User: The target is the starvation-inducible protein from Nitrospirota, and the binder is a 74-residue minibinder.
Target sequence: MKTFLFLAGFMLLINGCSYAVSRDLVAQSDKSITLQQIQADPARLAGTTVILGGEIIAIRVAKQGTLIEVLERPLDLWGKPKRTVQSGGRFLLLHSRALDTIVFTPGREITAAAQVKGTFEKGLTGEEIEHPLLVTRELKLWERERAADRPIWWDPLHDPHAQPRRE
Starting binder, our first baseline: MNKHLRAIKENYAKAQAEPDPDMRIDYLLRGILAYFQYIGENPPDAPEADEAEEFHKMAMERLKREMEAEEAAQ

Structure prediction before any mutation:
């Protein structure tokens, strides 16, 4: 009886997880394509659907769309950006709808299924660097980690795995 | 004329005249990105803001149709 109830509770916890984007878009995506490959030859990879994610660096909203600059991070098994892994670079997302800038703010984490379209020579922060440009097919915003759920020593500005090199 | 508004209008016109669907999408995207540069540099009540938004709306609507056509052809 007790073991039966314990297993039922455990199964309920497992069933609460789902991938960041729809199974249809996962199936249409080329999972072998990295941000670095897109940066190296965006014309060759144009039209390819990929799954990328990371941290919002900047956002600019119009009535008919939103442009997001993202700091890429590798994704876990659920498609969530890995906070402790070093970024692979930046990319731009064009989303077809106006997003709520109270909700989509710098520092928030997103995952997108998106089509590679090329590069753009200027980001939202004024840097004159080529950024891959992708158009979203689906976009997920991850919930913000609550302070009460973090270890007391944890500091969002301090990443124990992203230490700068000593000079 | 504002340089970004010029880019918005020129790229939209190039997209309208372009027979290659991949190049039409490229022109539309260049104009759309120019609109995002425009609103980053100009207040919403600038004299040219309504015209820039009108072209941007048309570009976004056209891009949606072009991308839907591209997907249907795959």
């Amino acid at each position: 009886m007790k073991t039966f109830l314990f297993l039922a509770g455990f199964m309920l916890l497992i069933n609460g997880c789902s991938y960041a984007v729809s199974r249809d878009l996962v199936a249409q995506s080329d999972k072998s394509i990295t941000l670095q490959q897109i940066q190296a030859d965006p014309a060759r990879l144009a039209g390819t659907t990929v799954i990328l994610g990371g941290e919002i660096i900047a956002i600019r909203v119009a009535k008919q769309g939103t442009l997001i600059e993202v700091l890429e991070r590798p994704l876990d098994l659920w498609g969530k950006p890995k906070r402790t892994v070093q970024s692979g670079g930046r990319f731009l997302l064009l989303h077809s709808r106006a997003l709520d800038t109270i909700v989509f703010t710098p520092g928030r984490e997103i995952t997108a299924a998106a089509q590679v379209k090329g590069t753009f020579e200027k980001g939202l922060t004024g840097e004159e660097i080529e950024h891959p440009l992708l158009v979203t097919r689906e976009l997920k915003l991850w919930e913000r980690e609550r302070a009460a759920d973090r270890p007391i020593w944890w500091d969002p500005l301090h990443d124990p795995h992203a230490q700068p090199r000593r000079e | 004329m504002n340089k970004h508004l010029r880019a918005i209008k020129e790229n939209y016109a190039k997209a309208q005249a372009e027979p290659d669907p991949d190049m039409r999408i490229d022109y539309l995207l260049r104009g759309i990105l120019a609109y995002f540069q425009y609103i980053g540099e100009n207040p919403p009540d600038a004299p040219e803001a309504d015209e820039a938004e009108e072209f941007h709306k048309m570009a976004m609507e056209r891009l949606k149709r072009e991308m839907e056509a591209e997907e249907a052809a795959q």
The structures and outcomes we discuss are all computed, by predicting each complex and scoring its binding interface; none is measured. First variant: binder Gln37, on helix 2, packs against the target's Phe120 and Lys122. Is Gln37 to Glu an upgrade?

Advisor: No, a predicted downgrade, so the baseline keeps Gln37; only swaps predicted to do better are carried forward. Glu37 still packs on Phe120 but loses Lys122. That lost contact may contribute, though opposite charges should attract, so charge alone doesn't explain the result.

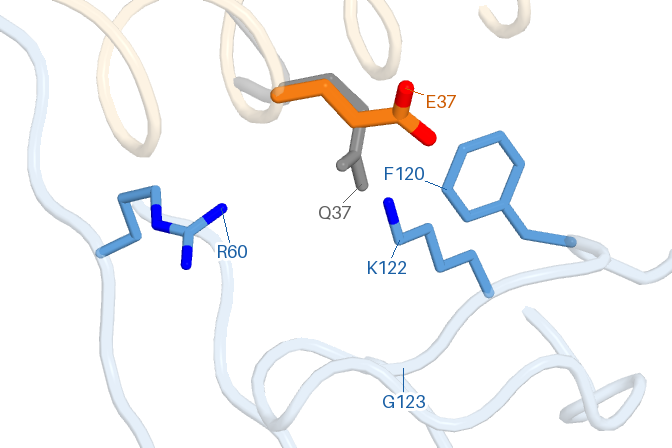
Gln37 to Glu, with the old side chain in gray, the new one in orange and the target's Arg60, Phe120, Lys122 and Gly123 in blue. Only one of the repeated predictions is pictured each time, with dashes for its possible hydrogen bonds; the discussion ignores those that don't recur across predictions.

User: Next is Phe36, also on helix 2. Its ring sits among the target's Arg60, Ala62, Gly65, Thr66, Leu67 and Leu94, and its backbone hydrogen-bonds to Arg60. Say we engineered Phe36 to Leu into the binder. Gain, loss, or no real change in binding?

Advisor: Loss, and a large one by prediction. The model no longer settles on a confident way for the two proteins to dock, so there are no new contacts to trust. Leu is still greasy but smaller and not aromatic, which probably leaves this site underfilled.

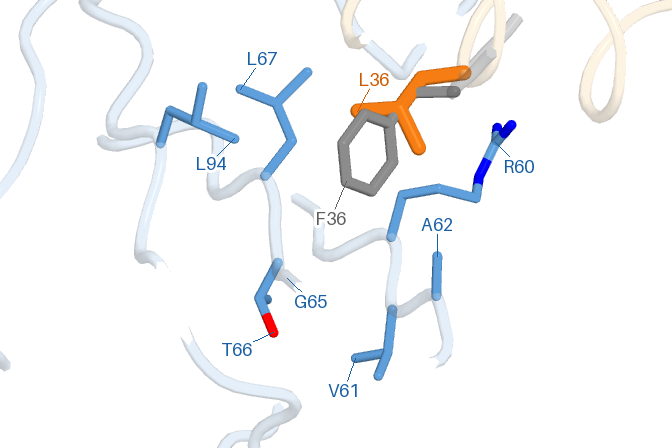
Phe36 to Leu, drawn with the target's Arg60, Val61, Ala62, Gly65, Thr66, Leu67 and Leu94.

User: Then let's keep the ring. I wonder if you could help me understand the effect of Phe36 to Tyr on how well the binder recognises the target. The baseline Phe36 has the same neighbours as before.

Advisor: Predicted recognition suffers. The binder docks differently, and Tyr36 now packs on the target's Lys117 and Val135 instead of its old neighbours. Tyr is Phe plus a polar hydroxyl, so a likely reading is that the original site tolerates that added polarity poorly.

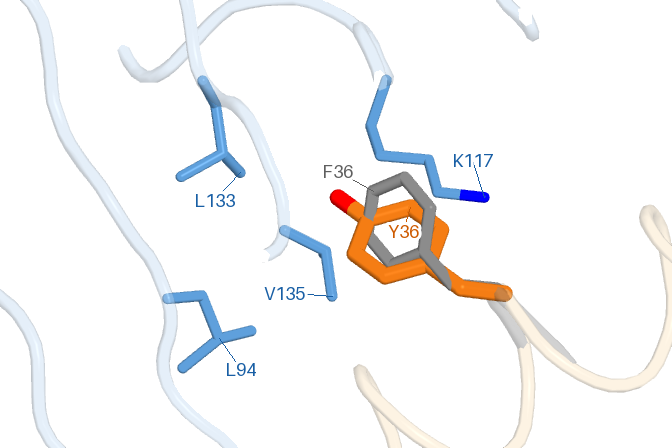
Phe36 to Tyr, with the old binder laid onto the new pose, beside the target's Leu94, Lys117, Leu133 and Val135.

User: What about a smaller, branched side chain in that same site between Arg60 and Leu94? Is Phe36 to Val an upgrade?

Advisor: No, a steep downgrade in the predictions. Again no docking arrangement is predicted with confidence. Val is hydrophobic but smaller even than Leu, so the inference is the same: too little bulk to replace the ring.

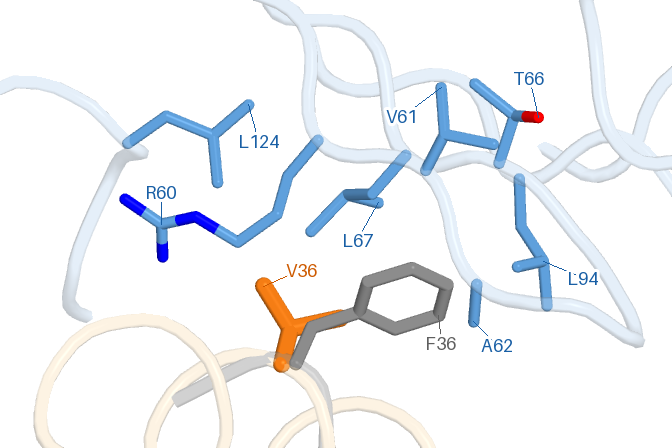
Phe36 to Val, with the variant laid onto the earlier design's pose, near the target's Arg60, Val61, Ala62, Thr66, Leu67, Leu94 and Leu124.

User: Say we engineered Phe36 to Thr into the binder, giving up the ring's contacts for a small side chain with a hydroxyl. Gain, loss, or no real change in binding?

Advisor: A large predicted loss, once more without a trustworthy docked structure. Thr is both small and partly polar, and either property could hurt where a greasy ring had been.

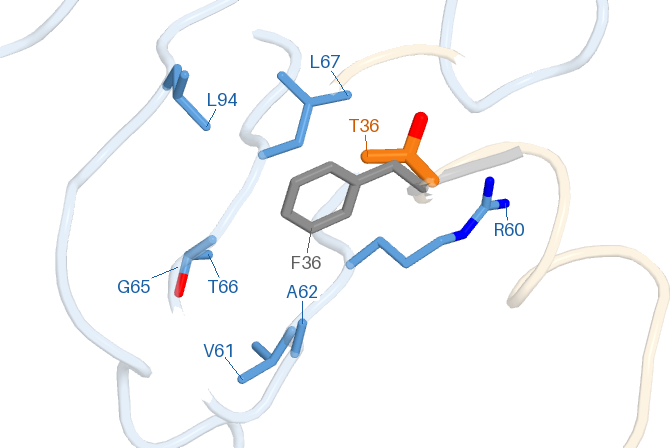
Phe36 to Thr, with the variant laid onto the earlier design's pose, near the target's Arg60, Val61, Ala62, Gly65, Thr66, Leu67 and Leu94.

User: Over to helix 3, where binder Lys57 rests against the target's Gln64. I wonder if you could help me understand the effect of Lys57 to Arg on how well the binder recognises the target.

Advisor: Recognition improves in the model, and Arg57 joins the baseline. It packs on the same Gln64, so the contact list doesn't show where the benefit comes from. Arg keeps the positive charge and has a larger polar end group, which may suit a polar neighbour like Gln.

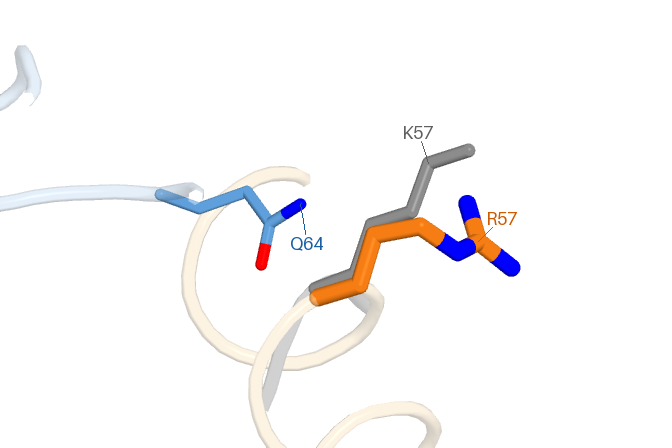
Lys57 to Arg, beside the target's Gln64.

User: Now a residue away from the interface: Ala17, on helix 1, has no steady contact with the target. Is Ala17 to Gln an upgrade?

Advisor: No, a predicted downgrade, and Ala17 stays. Gln17 doesn't reach the target either, so the contacts offer no explanation.

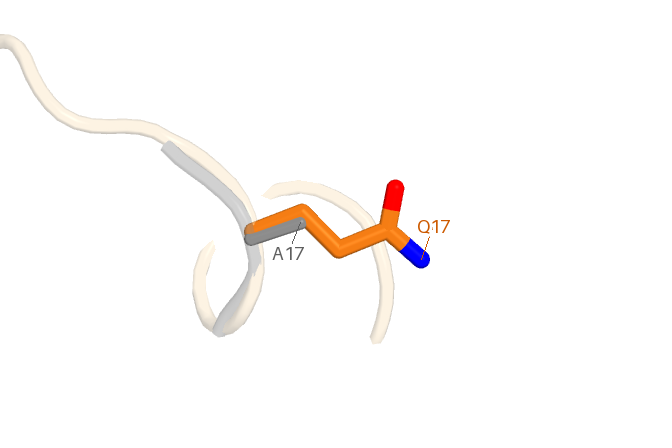
Ala17 to Gln, where no target residue is close enough to be drawn.

User: Glu48 lies in a loop and likewise has no steady target contact. Say we engineered Glu48 to Asp into the binder. Gain, loss, or no real change in binding?

Advisor: A predicted gain, so Asp48 enters the baseline alongside Arg57. Asp keeps the negative charge on a shorter side chain, but it touches nothing on the target, and the cause stays open.

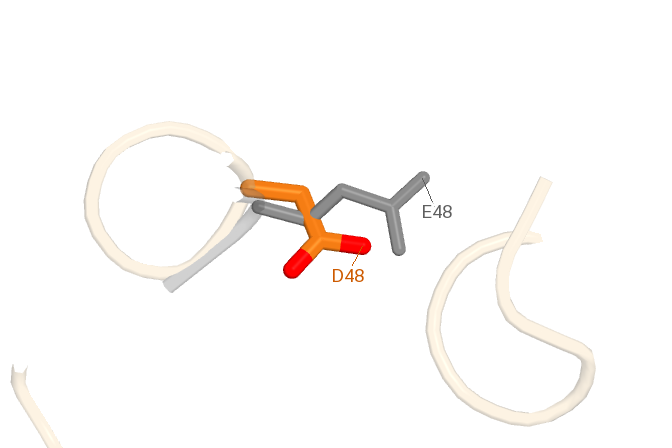
Glu48 to Asp, where no target residue is close enough to be drawn.

User: With Asp48 in place, I'd like to recheck position 57, where Arg57 packs on the target's Gln64. I wonder if you could help me understand the effect of Arg57 to Lys on how well the binder recognises the target.

Advisor: Recognition suffers, according to the predictions, so Arg57 stays. Lys57 still packs on Gln64. Elsewhere, Met60 gains the target's Ser96, while binder Glu41 loses its salt bridge with the target's Lys122. That loss may contribute, and the result agrees with the earlier Lys-to-Arg comparison.

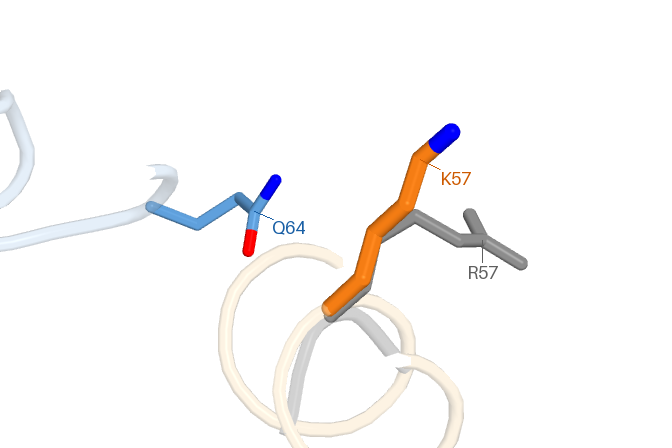
Arg57 to Lys, beside the target's Gln64.

User: That salt bridge can be tested directly. Glu41, on helix 2, pairs with the target's Lys122 in the baseline. Is Glu41 to Arg an upgrade?

Advisor: No, more of a sidegrade in the predictions, and the baseline is unchanged. Arg41 has no steady target contact, as expected when two positive charges face each other. Nearby, Leu33 gains Glu121 but loses Phe120 and Leu133. The salt bridge seems to matter little by itself.

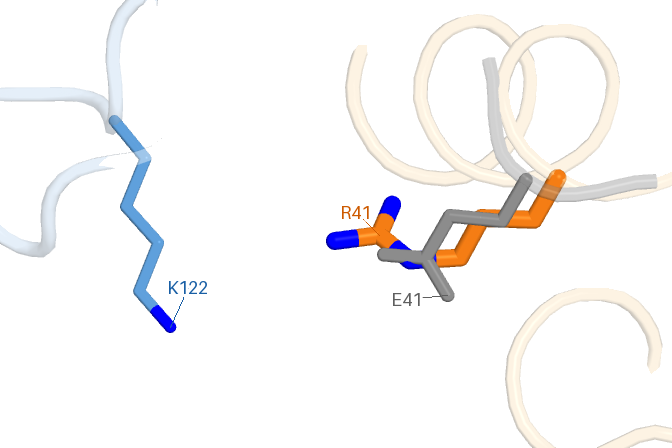
Glu41 to Arg, beside the target's Lys122.

User: Leu29, on helix 2, packs on the target's Lys117 and Leu133. Say we engineered Leu29 to Ile into the binder. Gain, loss, or no real change in binding?

Advisor: Gain, by prediction, and Ile29 joins the baseline. It keeps both contacts and adds Phe120, which neighbouring Arg30 now packs on too. In exchange, Phe36 loses Leu94 and Glu41 loses its Lys122 salt bridge. The extra hydrophobic contact with Phe120 is a plausible reason for the improvement.

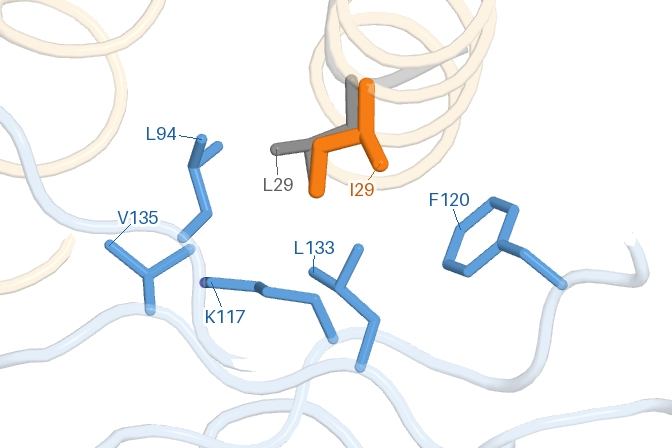
Leu29 to Ile, near the target's Leu94, Lys117, Phe120, Leu133 and Val135.

User: Lys64, on helix 3, has no steady contact with the target. I wonder if you could help me understand the effect of Lys64 to Gly on how well the binder recognises the target.

Advisor: Predicted recognition looks essentially the same, so Lys64 stays. Gly64 makes no steady contact either, though His56 now packs on the target's Gln64. Removing a side chain that had no partner would be expected to cost little at the interface.

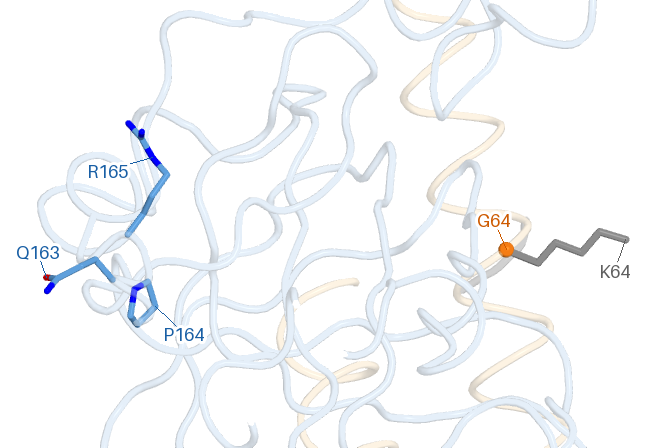
Lys64 to Gly, with the target's Gln163, Pro164 and Arg165 drawn nearby.

User: Glu61, also on helix 3, has no steady target contact. Is Glu61 to Phe an upgrade?

Advisor: No, a downgrade by prediction. Phe61 finds no steady partner. Phe36 regains Leu94 and Met60 gains Ser96, but the Gln37 side chain loses its hydrogen bond to the backbone of the target's Gly123. That loss may outweigh the gains.

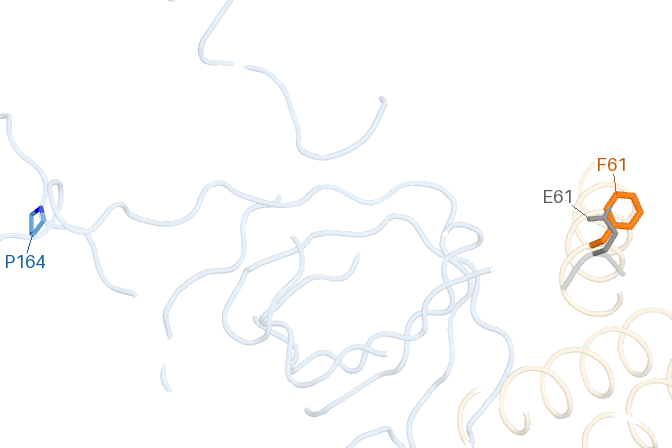
Glu61 to Phe, with the target's Pro164 drawn nearby.

User: Back to Arg57, still packed on the target's Gln64. Say we engineered Arg57 to Ser into the binder. Gain, loss, or no real change in binding?

Advisor: No real change is predicted, and Arg57 stays. Ser57 swaps the packing for a hydrogen bond to Gln64. Small, polar Ser may make up for the lost bulk that way, so position 57 doesn't strictly need a positive charge.

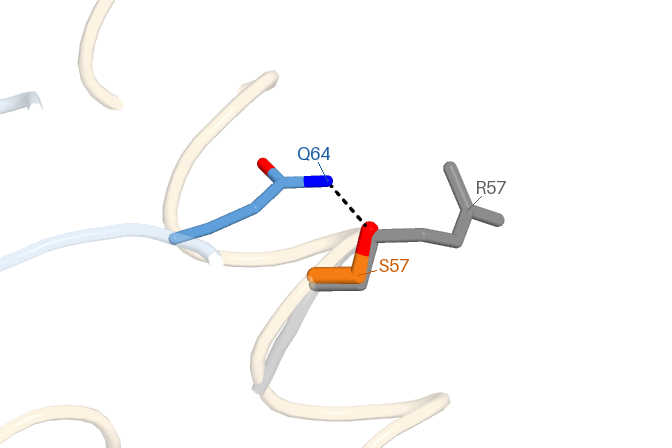
Arg57 to Ser, beside the target's Gln64.

User: Arg30, on helix 2, now packs on the target's Phe120. I wonder if you could help me understand the effect of Arg30 to Tyr on how well the binder recognises the target.

Advisor: Recognition suffers badly in the model. Tyr30 only grazes Thr119. Ile29 also loses Phe120, Gln37 loses its Gly123 hydrogen bond, and Met60 trades Leu94 for Ser96; Phe36 gains Leu94 and Gln37 gains Phe120. An aromatic residue could in principle pair well with Phe120, but here the contact is lost, which probably contributes.

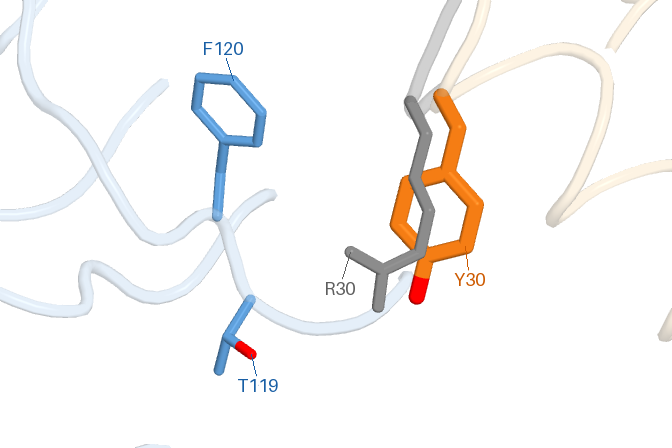
Arg30 to Tyr, near the target's Thr119 and Phe120.

User: Ile25, on helix 2, packs on the target's Lys117. Is Ile25 to Leu an upgrade?

Advisor: No, a severe downgrade in the predictions. Leu25 has only a slight hold on Lys117. Ile29 and Arg30 both lose Phe120, and Gln37 loses its Gly123 hydrogen bond, despite gains by Phe36 on Leu94, Met60 on Ser96 and Glu71 on Arg137. Leu and Ile are equally large and greasy, so the difference probably lies in side-chain shape.

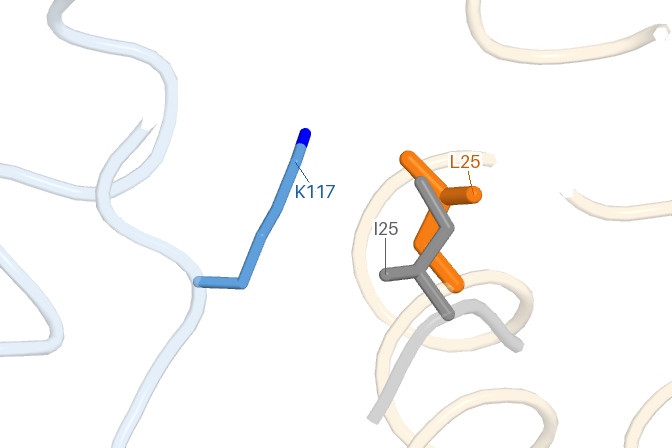
Ile25 to Leu, beside the target's Lys117.

User: So which design stands at the end?

Advisor: The baseline with Lys57 to Arg, Glu48 to Asp and Leu29 to Ile, which is predicted to be far better than the start.
Best design: MNKHLRAIKENYAKAQAEPDPDMRIDYLIRGILAYFQYIGENPPDAPDADEAEEFHRMAMERLKREMEAEEAAQ

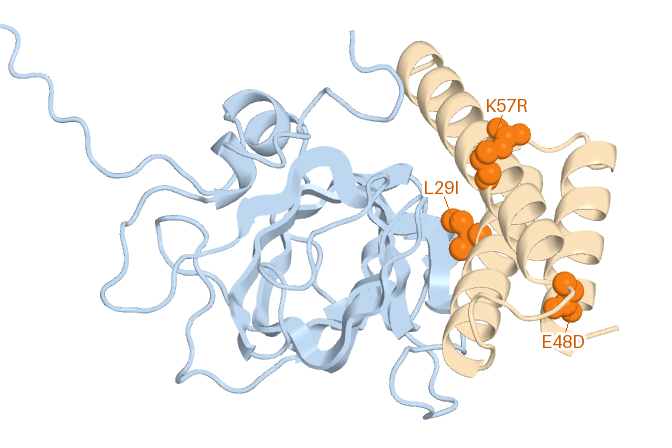
The whole complex, with the target in pale blue, the binder in pale orange and the side chains that differ from the start as orange spheres.

User: What does this target want from a binder?

Advisor: The predictions favor a greasy helix 2. Phe36 is its most clearly tested anchor: Leu, Val and Thr all fare far worse, and Tyr shifts the docking. Ile is favored over Leu at both 25 and 29, near the target's Lys117. Arg30 beats Tyr beside Phe120, and Gln37 beats Glu. Ile32, Leu33, Tyr35 and Ile39 add hydrophobic contacts, but were never varied.

On helix 3, position 57 favors Arg over Lys, with Ser about equal to Arg. Glu53, Glu70 and Glu71 form salt bridges with the target's Lys63, Lys117 and Arg137, a sensible match of charges that remains untested. The one salt bridge tested, at Glu41, looks dispensable.

What to avoid, on these predictions, is shrinking Phe36 or adding polarity to it, or placing a bulky greasy residue at 61, where it finds no partner. Positions 17 and 48 also shift the predicted result without touching the target, so contacts alone don't tell the whole story.